# An antibody Fv against UPF0223 protein DD902_04880

The target is UPF0223 protein DD902_04880 from Staphylococcaceae.

Target sequence: MEYTYPIDVDWSQEEMVAVVSFFNAIESYYESQIERDTLMTRYREFKQVVPGKADEKNLFNDFKKQSGYDSYQVIQEAKQHPDQKTLKNS

Starting Fv, numbered sequentially along each chain: VH: EVQLVQSGAEVKKPGSSVKVSCKASGYTFSGFWISWVRQAPGQGLEWMGEIFPLAQLPYYAQKFQGRVTITADESTSTAYMELSSLRSEDTAVYYCARIGPMRSYIAYWGQGTLVTVSS VL: NFMLTQPHSVSESPGKTVTISCTRSSGSIDASYVQWYQQRPGSAPTTVIYRDNKRPSGVPDRFSGSIDSSSNSASLTISGLKTEDEADYYCQSRDSSLDSRVFGGGTKLTVL

In silico complex, binder last:
């Protein structure tokens, strides 16, 4: 795959922005840090584009193959730690 | 081979605008972030912003918000940086650079474009 | 919303070791990966270290990066100095709160 993100070319520009913005939050978790509220807001917007769990899993696996970043684990950490304002890879 | 070839040097008057081009080759243009970084004479590197061409999604440095516009033309594999309301302190070499993979680090740099702002 | 501070210049003799520091003004240096770029005179920059301590292909192993949490700083260490290492060096880190990149002020390395 020659693209940096797992993008469906049939998505609208607005849908692509939502998906890329979510993966930017995942990147921020690993490369820097991310506000939990920002991450979860972008995840909810991502889920409006990718509502099915199977499609989500495929996109997360494709992103992990290219980046090494585990989007599922990041989202689970955010859900399990609702009192944490800022999340980062430890 | 990844190449980023920028437009030629420009001389501008204060208050005008400049638009620098960056033509990419050797990779799938739409799928990678292009960043813009400038360097005033004798000074350090300063990040201006970046764009993901496929989504037309830009991010801008806060300092340049409102003065800089970064765009990408997928059909010509060319990114653009336009800086308006030019001042003498905007005299610099302007670089485009391909980010990769992801928004991780700058992997390839263009040759630079000197923009001189003088009256 | 933070700055990265580097010494203005450093110098050292061929064959010796030099360390260039990069101190973060607010927040923790550990909050973001640090990259290092080399810029020889008249040339565009190139990457010598990414993700704190990793070398791109083709960068000699005498270039190394490290993080010191206690001084809130990153360091680039160049051992076995060669005259070709004479260049400006910039650290860089991401500010994810602004979706931006912050460069240090740069350090001129002179190899005498």
């Amino acid at each position: 795959m020659e693209y940096t993100y797992p993008i469906d070319v049939d998505w609208s520009q607005e849908e692509m922005v939502a998906v890329v913005s979510f993966f930017n939050a995942i990147e921020s978790y690993y490369e820097s840090q991310i506000e939990r509220d920002t991450l979860m807001t972008r995840y909810r917007e991502f889920k409006q584009v990718v509502p099915g769990k199977a499609d989500e899993k495929n996109l997360f696996n494709d992103f992990k193959k290219q980046s090494g970043y585990d989007s599922y684990q990041v989202i689970q950490e955010a859900k399990q730690h609702p009192d944490q304002k800022t999340l980062k890879n430890s | 081979e990844v190449q980023l070839v920028q437009s030629g040097a420009e001389v501008k008057k204060p208050g005008s605008s400049v638009k620098v081009s960056c033509k990419a080759s050797g990779y799938t243009f739409s799928g990678f972030w292009i960043s813009w970084v400038r360097q005033a004479p004798g000074q350090g590197l300063e990040w201006m912003g970046e764009i993901f061409p496929l989504a037309q999604l830009p991010y801008y440095a806060q300092k340049f918000q409102g003065r800089v516009t970064i765009t990408a033309d997928e059909s010509t594999s060319t990114a653009y940086m336009e800086l308006s309301s030019l001042r003498s302190e905007d005299t610099a070499v302007y670089y485009c650079a391909r980010i990769g993979p992801m928004r991780s680090y700058i992997a390839y740099w263009g040759q630079g474009t000197l923009v001189t702002v003088s009256s | 919303n933070f700055m990265l501070t580097q010494p203005h210049s450093v110098s050292e003799s061929p064959g010796k070791t030099v360390t260039i520091s990069c101190t973060r003004s607010s927040g923790s240096i550990d909050a973001s990966y640090v990259q290092w770029y080399q810029q020889r005179p008249g040339s565009a920059p190139t990457t010598v270290i990414y993700r704190d301590n990793k070398r791109p292909s083709g960068v000699p192993d005498r270039f190394s990066g490290s993080i010191d949490s206690s001084s809130n700083s990153a360091s680039l260490t160049i051992s076995g100095l060669k005259t070709e290492d004479e260049a400006d060096y910039y650290c860089q880190s991401r500010d994810s709160s602004l979706d931006s990149r912050v460069f240090g002020g740069g350090t001129k390395l002179t190899v005498l």

All structures and binding effects described here come from computational prediction, not from measurement.

## The loop contacts with target M16, E27 and S32

Carrying heavy R103Y, light D30N and light S96H, the antibody is predicted to bind far more weakly than the starting design. Originally, heavy R103 makes a backbone hydrogen bond with target E27, light S96 hydrogen-bonds to target S32 and the Q33 backbone, and light D30 grazes target K88. Larger rings may disrupt these bonds, but the variant cannot be placed reliably on the target.

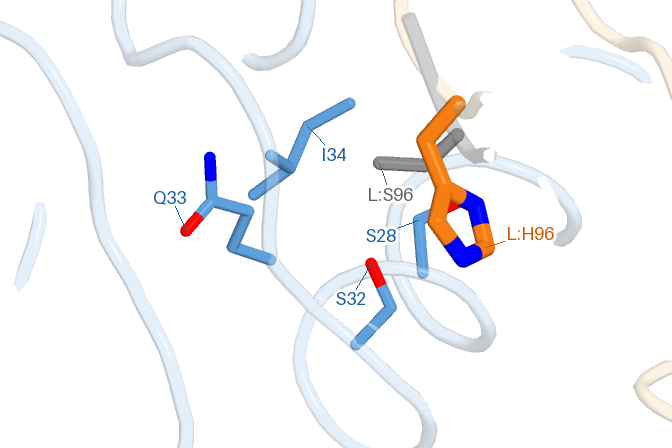
Light S96H beside target S28, S32, Q33 and I34, with the old side chain gray, the new one orange and target residues blue. Dashes in these pictures mark polar contacts in a single prediction; the text goes by what most predictions agree on, which may be fewer bonds.

Should the antibody carry heavy S30V, A55L and S104H, its predicted affinity falls far below that of the start. Heavy A55 rests against target M16 and V17, where leucine may be too large. Heavy S104 only brushes target E31, and heavy S30 has no lasting contact. No dependable model of the new complex emerges to single out a cause.

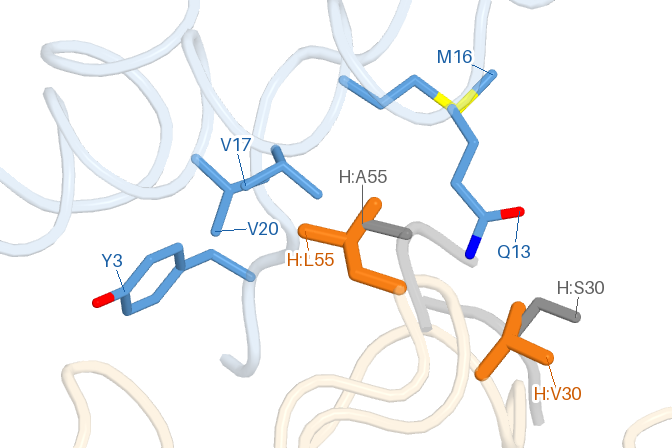
Heavy A55L and S30V with target Y3, Q13, M16, V17 and V20.

The variant with heavy G31V, A55S and R103H is computed to bind much less tightly than the start. Its placement is uncertain, but all three mutations alter existing contacts. Valine could strain the backbone through which heavy G31 bonds to target T4, serine brings a hydroxyl to the nonpolar target M16 and V17, and histidine may disturb the bond to target E27.

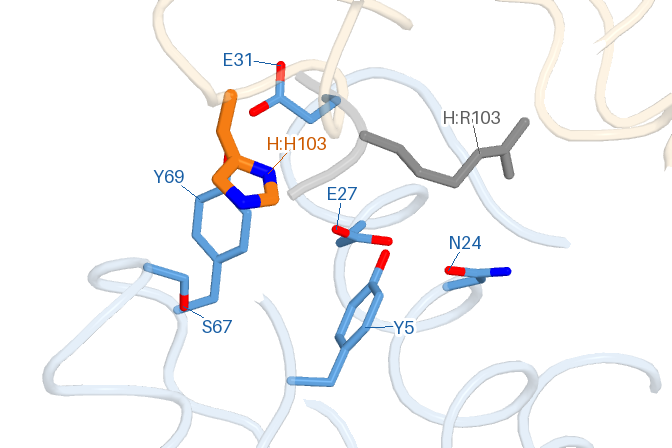
Heavy R103H, overlaid on the earlier pose, near target Y5, N24, E27 and E31.

## The surroundings of target E31

The heavy M102N variant looks, in prediction, like a better binder than the start and becomes the best design so far. Methionine lies against target T4, Y5, E27, F63, Q66 and S67, whereas asparagine packs only against target E31. Meanwhile heavy R103 exchanges its backbone bond to target E27 for a salt bridge, heavy S104 gains a hydrogen bond to target E31, and light A31 meets target Q33. The benefit plausibly comes from these rearranged neighbors.

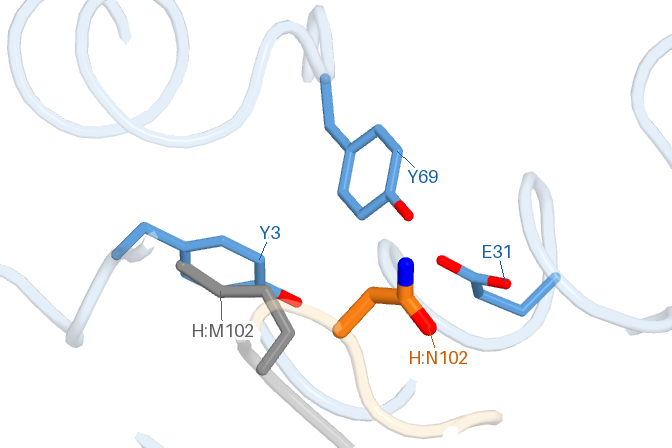
Heavy M102N near target Y3, E31 and Y69, with the old binder overlaid on the new pose.

With light Y33W added, the antibody is expected to be a far weaker binder than the best design so far. Tyrosine lies against target E31 and shares a backbone hydrogen bond with it. Tryptophan keeps the packing and reaches target Y69, but loses that bond. Heavy N102 and S104 also lose contacts with target E31, and heavy R98 its salt bridge to target E2. These losses apparently outweigh gains at target Y3, T4 and S32.

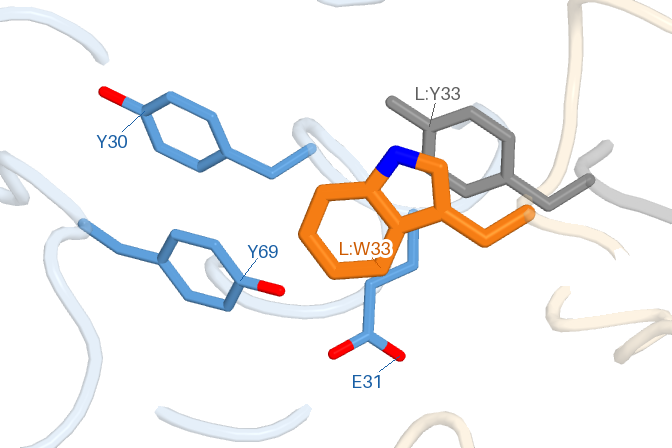
Light Y33W with target Y30, E31 and Y69.

## The target's N-terminus and acidic helix

If heavy G31L, P101A and R103K are introduced, predicted affinity drops below that of the M102N design. Leucine keeps the backbone bond to target T4 and adds packing, while alanine, like proline, only skims target residues 1 to 3. Lysine loses arginine's packing and salt bridge with target E27, suggesting that positive charge alone is insufficient there.

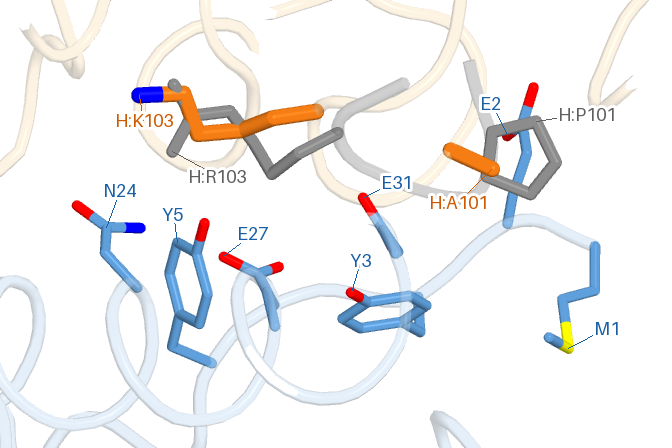
Heavy R103K and P101A with target M1, E2, Y3, N24, E27 and E31.

The design with heavy F32D, light S32D and light R51H is modelled as binding far less tightly than the best design so far. Beforehand, heavy F32 lies against target E2, light S32 bonds to target S32, and light R51 pairs with target E31 and bonds to Y69. The new geometry is unresolved, but adding two carboxylates and removing an arginine probably suits this acidic surface poorly.

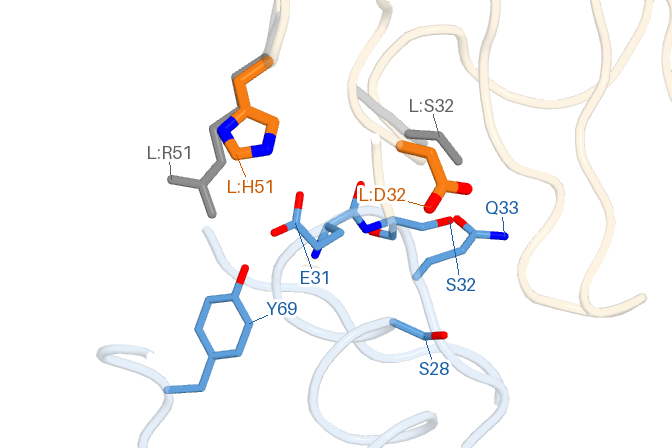
Light R51H and S32D, overlaid on the earlier pose, near target E31, S32, Q33 and Y69.

The variant with heavy R103Q, light A31K and light R94K looks like a much worse binder in prediction than the M102N design, and has no trustworthy bound structure. Glutamine cannot keep the salt bridge to target E27. Lysine may crowd the place where light A31 makes backbone bonds with target S32 and Q33. Light R94 has only marginal contacts to lose.

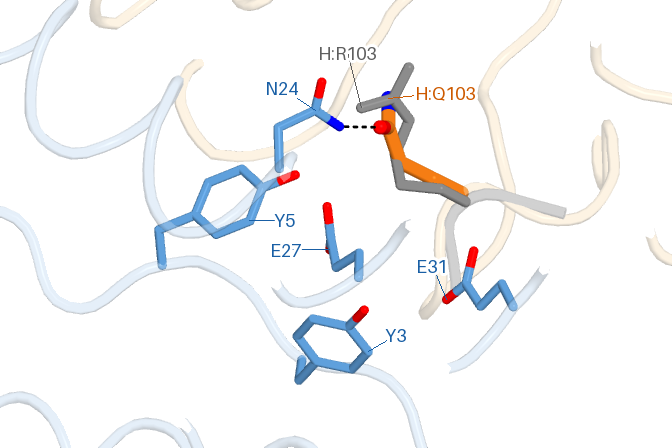
Heavy R103Q with target Y3, Y5, N24, E27 and E31.

## Heavy CDR2 and the charged contacts

Carrying heavy F52Y, light Y33W and light D99E, the antibody is predicted to be a far stronger binder than the best design so far, and all three mutations join heavy M102N. The partners are unchanged: heavy Y52 covers target Y5 and V20, light W33 lies against target E31, and light E99 pairs with target R42. This time tryptophan retains the backbone bond to target E31, so its effect seems to depend on context. Target T4 gains packing from heavy F32 but loses a bond from heavy G31. These small shifts do not explain so large a gain.

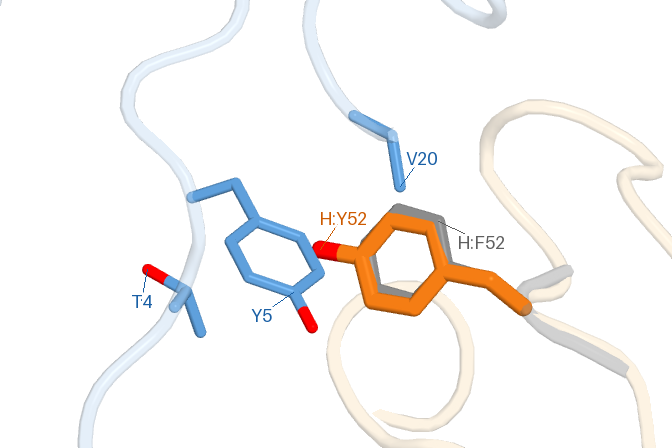
Heavy F52Y with target T4, Y5 and V20.

Should this new design also carry heavy F32L, P101E and N102D, its computed affinity falls. Glutamate gains a hydrogen bond to the target M1 backbone, but leucine loses contact with target T4. Aspartate puts a negative charge beside target E31, which loses its hydrogen bond from heavy S104. Repulsion is a plausible cost, despite a new salt bridge from light R94 to the same glutamate.

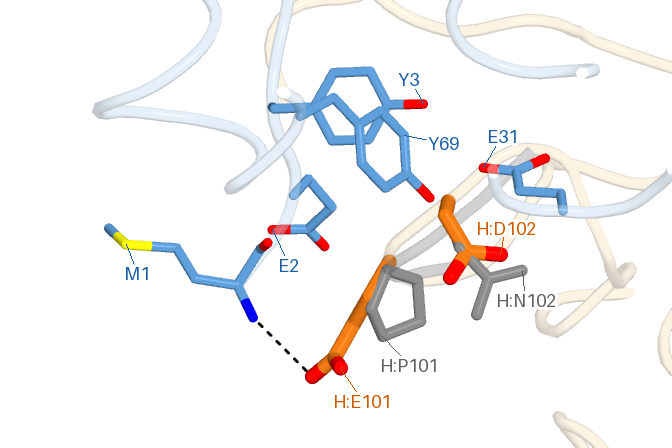
Heavy N102D and P101E with target M1, E2, Y3, E31 and Y69.

## Heavy CDR3 and its neighboring loops

The variant with heavy L57F, N102F and R103F is predicted to bind more tightly than the best design so far and replaces it. Heavy F57 extends leucine's contact with target V17 and V20 to S21, and heavy F102 stays against target E31. Heavy F103 gives up the salt bridge but lies along target N24 and E27, keeping a backbone bond to E31. Broader packing may compensate for the lost charge pair and for two lost light-chain hydrogen bonds to target S32, though no one ring can be credited.

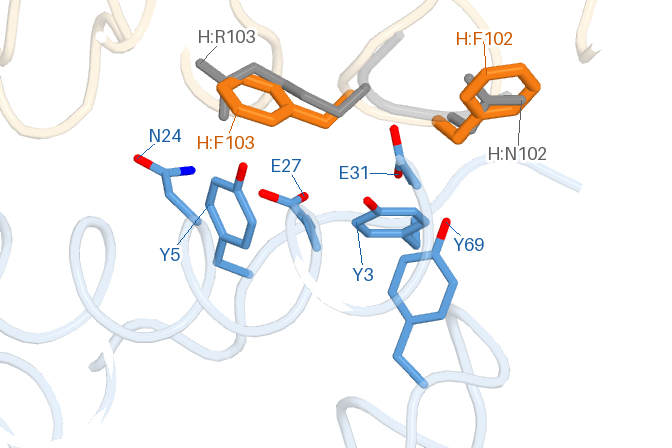
Heavy R103F and N102F with target Y5, N24, E27, E31 and Y69.

The design with heavy F32S, P101G and F102I looks far worse in predicted binding than the best design so far. It removes the rings that cover target E2, T4 and E31, and replacing proline with glycine may loosen the loop. Its own contacts cannot be assigned with confidence.

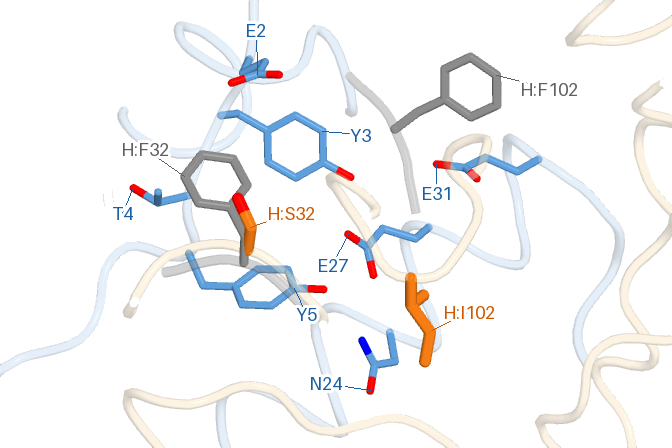
Heavy F102I and F32S, overlaid on the earlier pose, near target E2, T4, E27 and E31.

Carrying heavy S104V as its only new mutation, the antibody is expected to bind far more weakly than the best design so far. Valine preserves the packing and backbone bond with target E31 but lacks the hydroxyl for serine's additional hydrogen bond. That bond probably matters greatly, although valine's branched shape may also be costly.

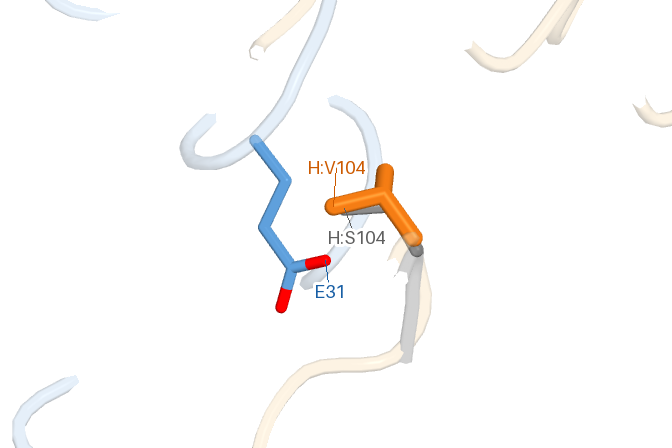
Heavy S104V beside target E31.

If the antibody takes heavy Q56L, heavy F102H and light W33Y, its predicted affinity declines from that of the best design so far. Leucine still meets target Q13, and tyrosine keeps tryptophan's contacts with target E31. Histidine only grazes target E31 and Y69, so reduced packing at heavy 102 is a possible cause.

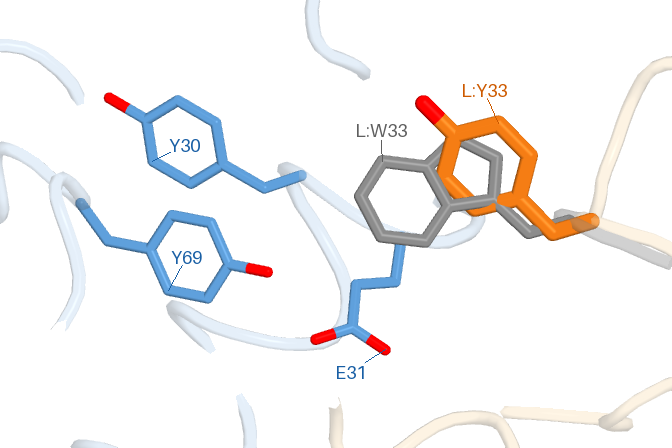
Light W33Y with target Y30, E31 and Y69.

The variant with heavy F32R, F57G and F102M is computed to bind much less tightly than the best design so far, with no reliable placement. Three packing rings disappear together, and glycine leaves no side chain to cover target V17, V20 and S21. Any attraction between arginine and target E2 appears insufficient to compensate.

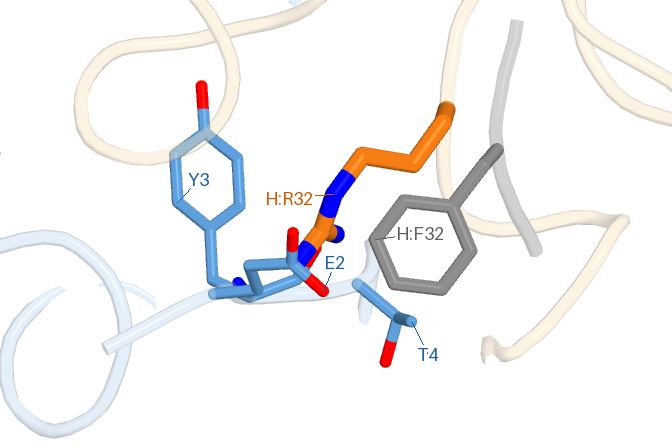
Heavy F32R, overlaid on the earlier pose, near target E2, Y3 and T4.

## The whole interface

The best design overall carries heavy F52Y, L57F, M102F (by way of asparagine) and R103F, with light Y33W and D99E. It is predicted to bind far better than the start, through a confidently modelled interface.

Final sequence: VH: EVQLVQSGAEVKKPGSSVKVSCKASGYTFSGFWISWVRQAPGQGLEWMGEIYPLAQFPYYAQKFQGRVTITADESTSTAYMELSSLRSEDTAVYYCARIGPFFSYIAYWGQGTLVTVSS VL: NFMLTQPHSVSESPGKTVTISCTRSSGSIDASWVQWYQQRPGSAPTTVIYRDNKRPSGVPDRFSGSIDSSSNSASLTISGLKTEDEADYYCQSRDSSLESRVFGGGTKLTVL

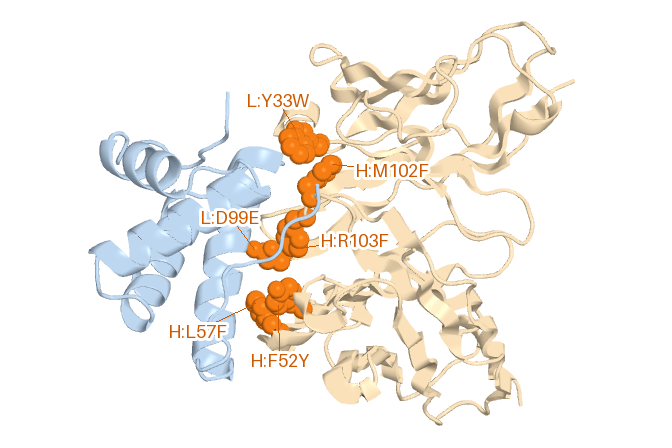
The final complex, with the target pale blue, the binder pale orange and side chains that differ from the start as orange spheres.

The predictions favor aromatic packing: heavy F32 on target E2 and T4, heavy W33 and Y52 on target Y5 and V20, heavy F57 on target V17, V20 and S21, and heavy F103 on target N24 and E27. Around target E31, they favor rings at heavy 102 and light 33, intact backbone bonds and, most directly supported, a small hydrogen-bonding serine at heavy 104. Salt bridges from heavy R98 to target E2 and from light E99 to target R42 complete the site.

They disfavor losing the heavy 104 hydroxyl. On the less certain evidence of combined mutations, they also disfavor adding acidic residues near target E31, stripping away the packing rings, and replacing the small nonpolar heavy A55.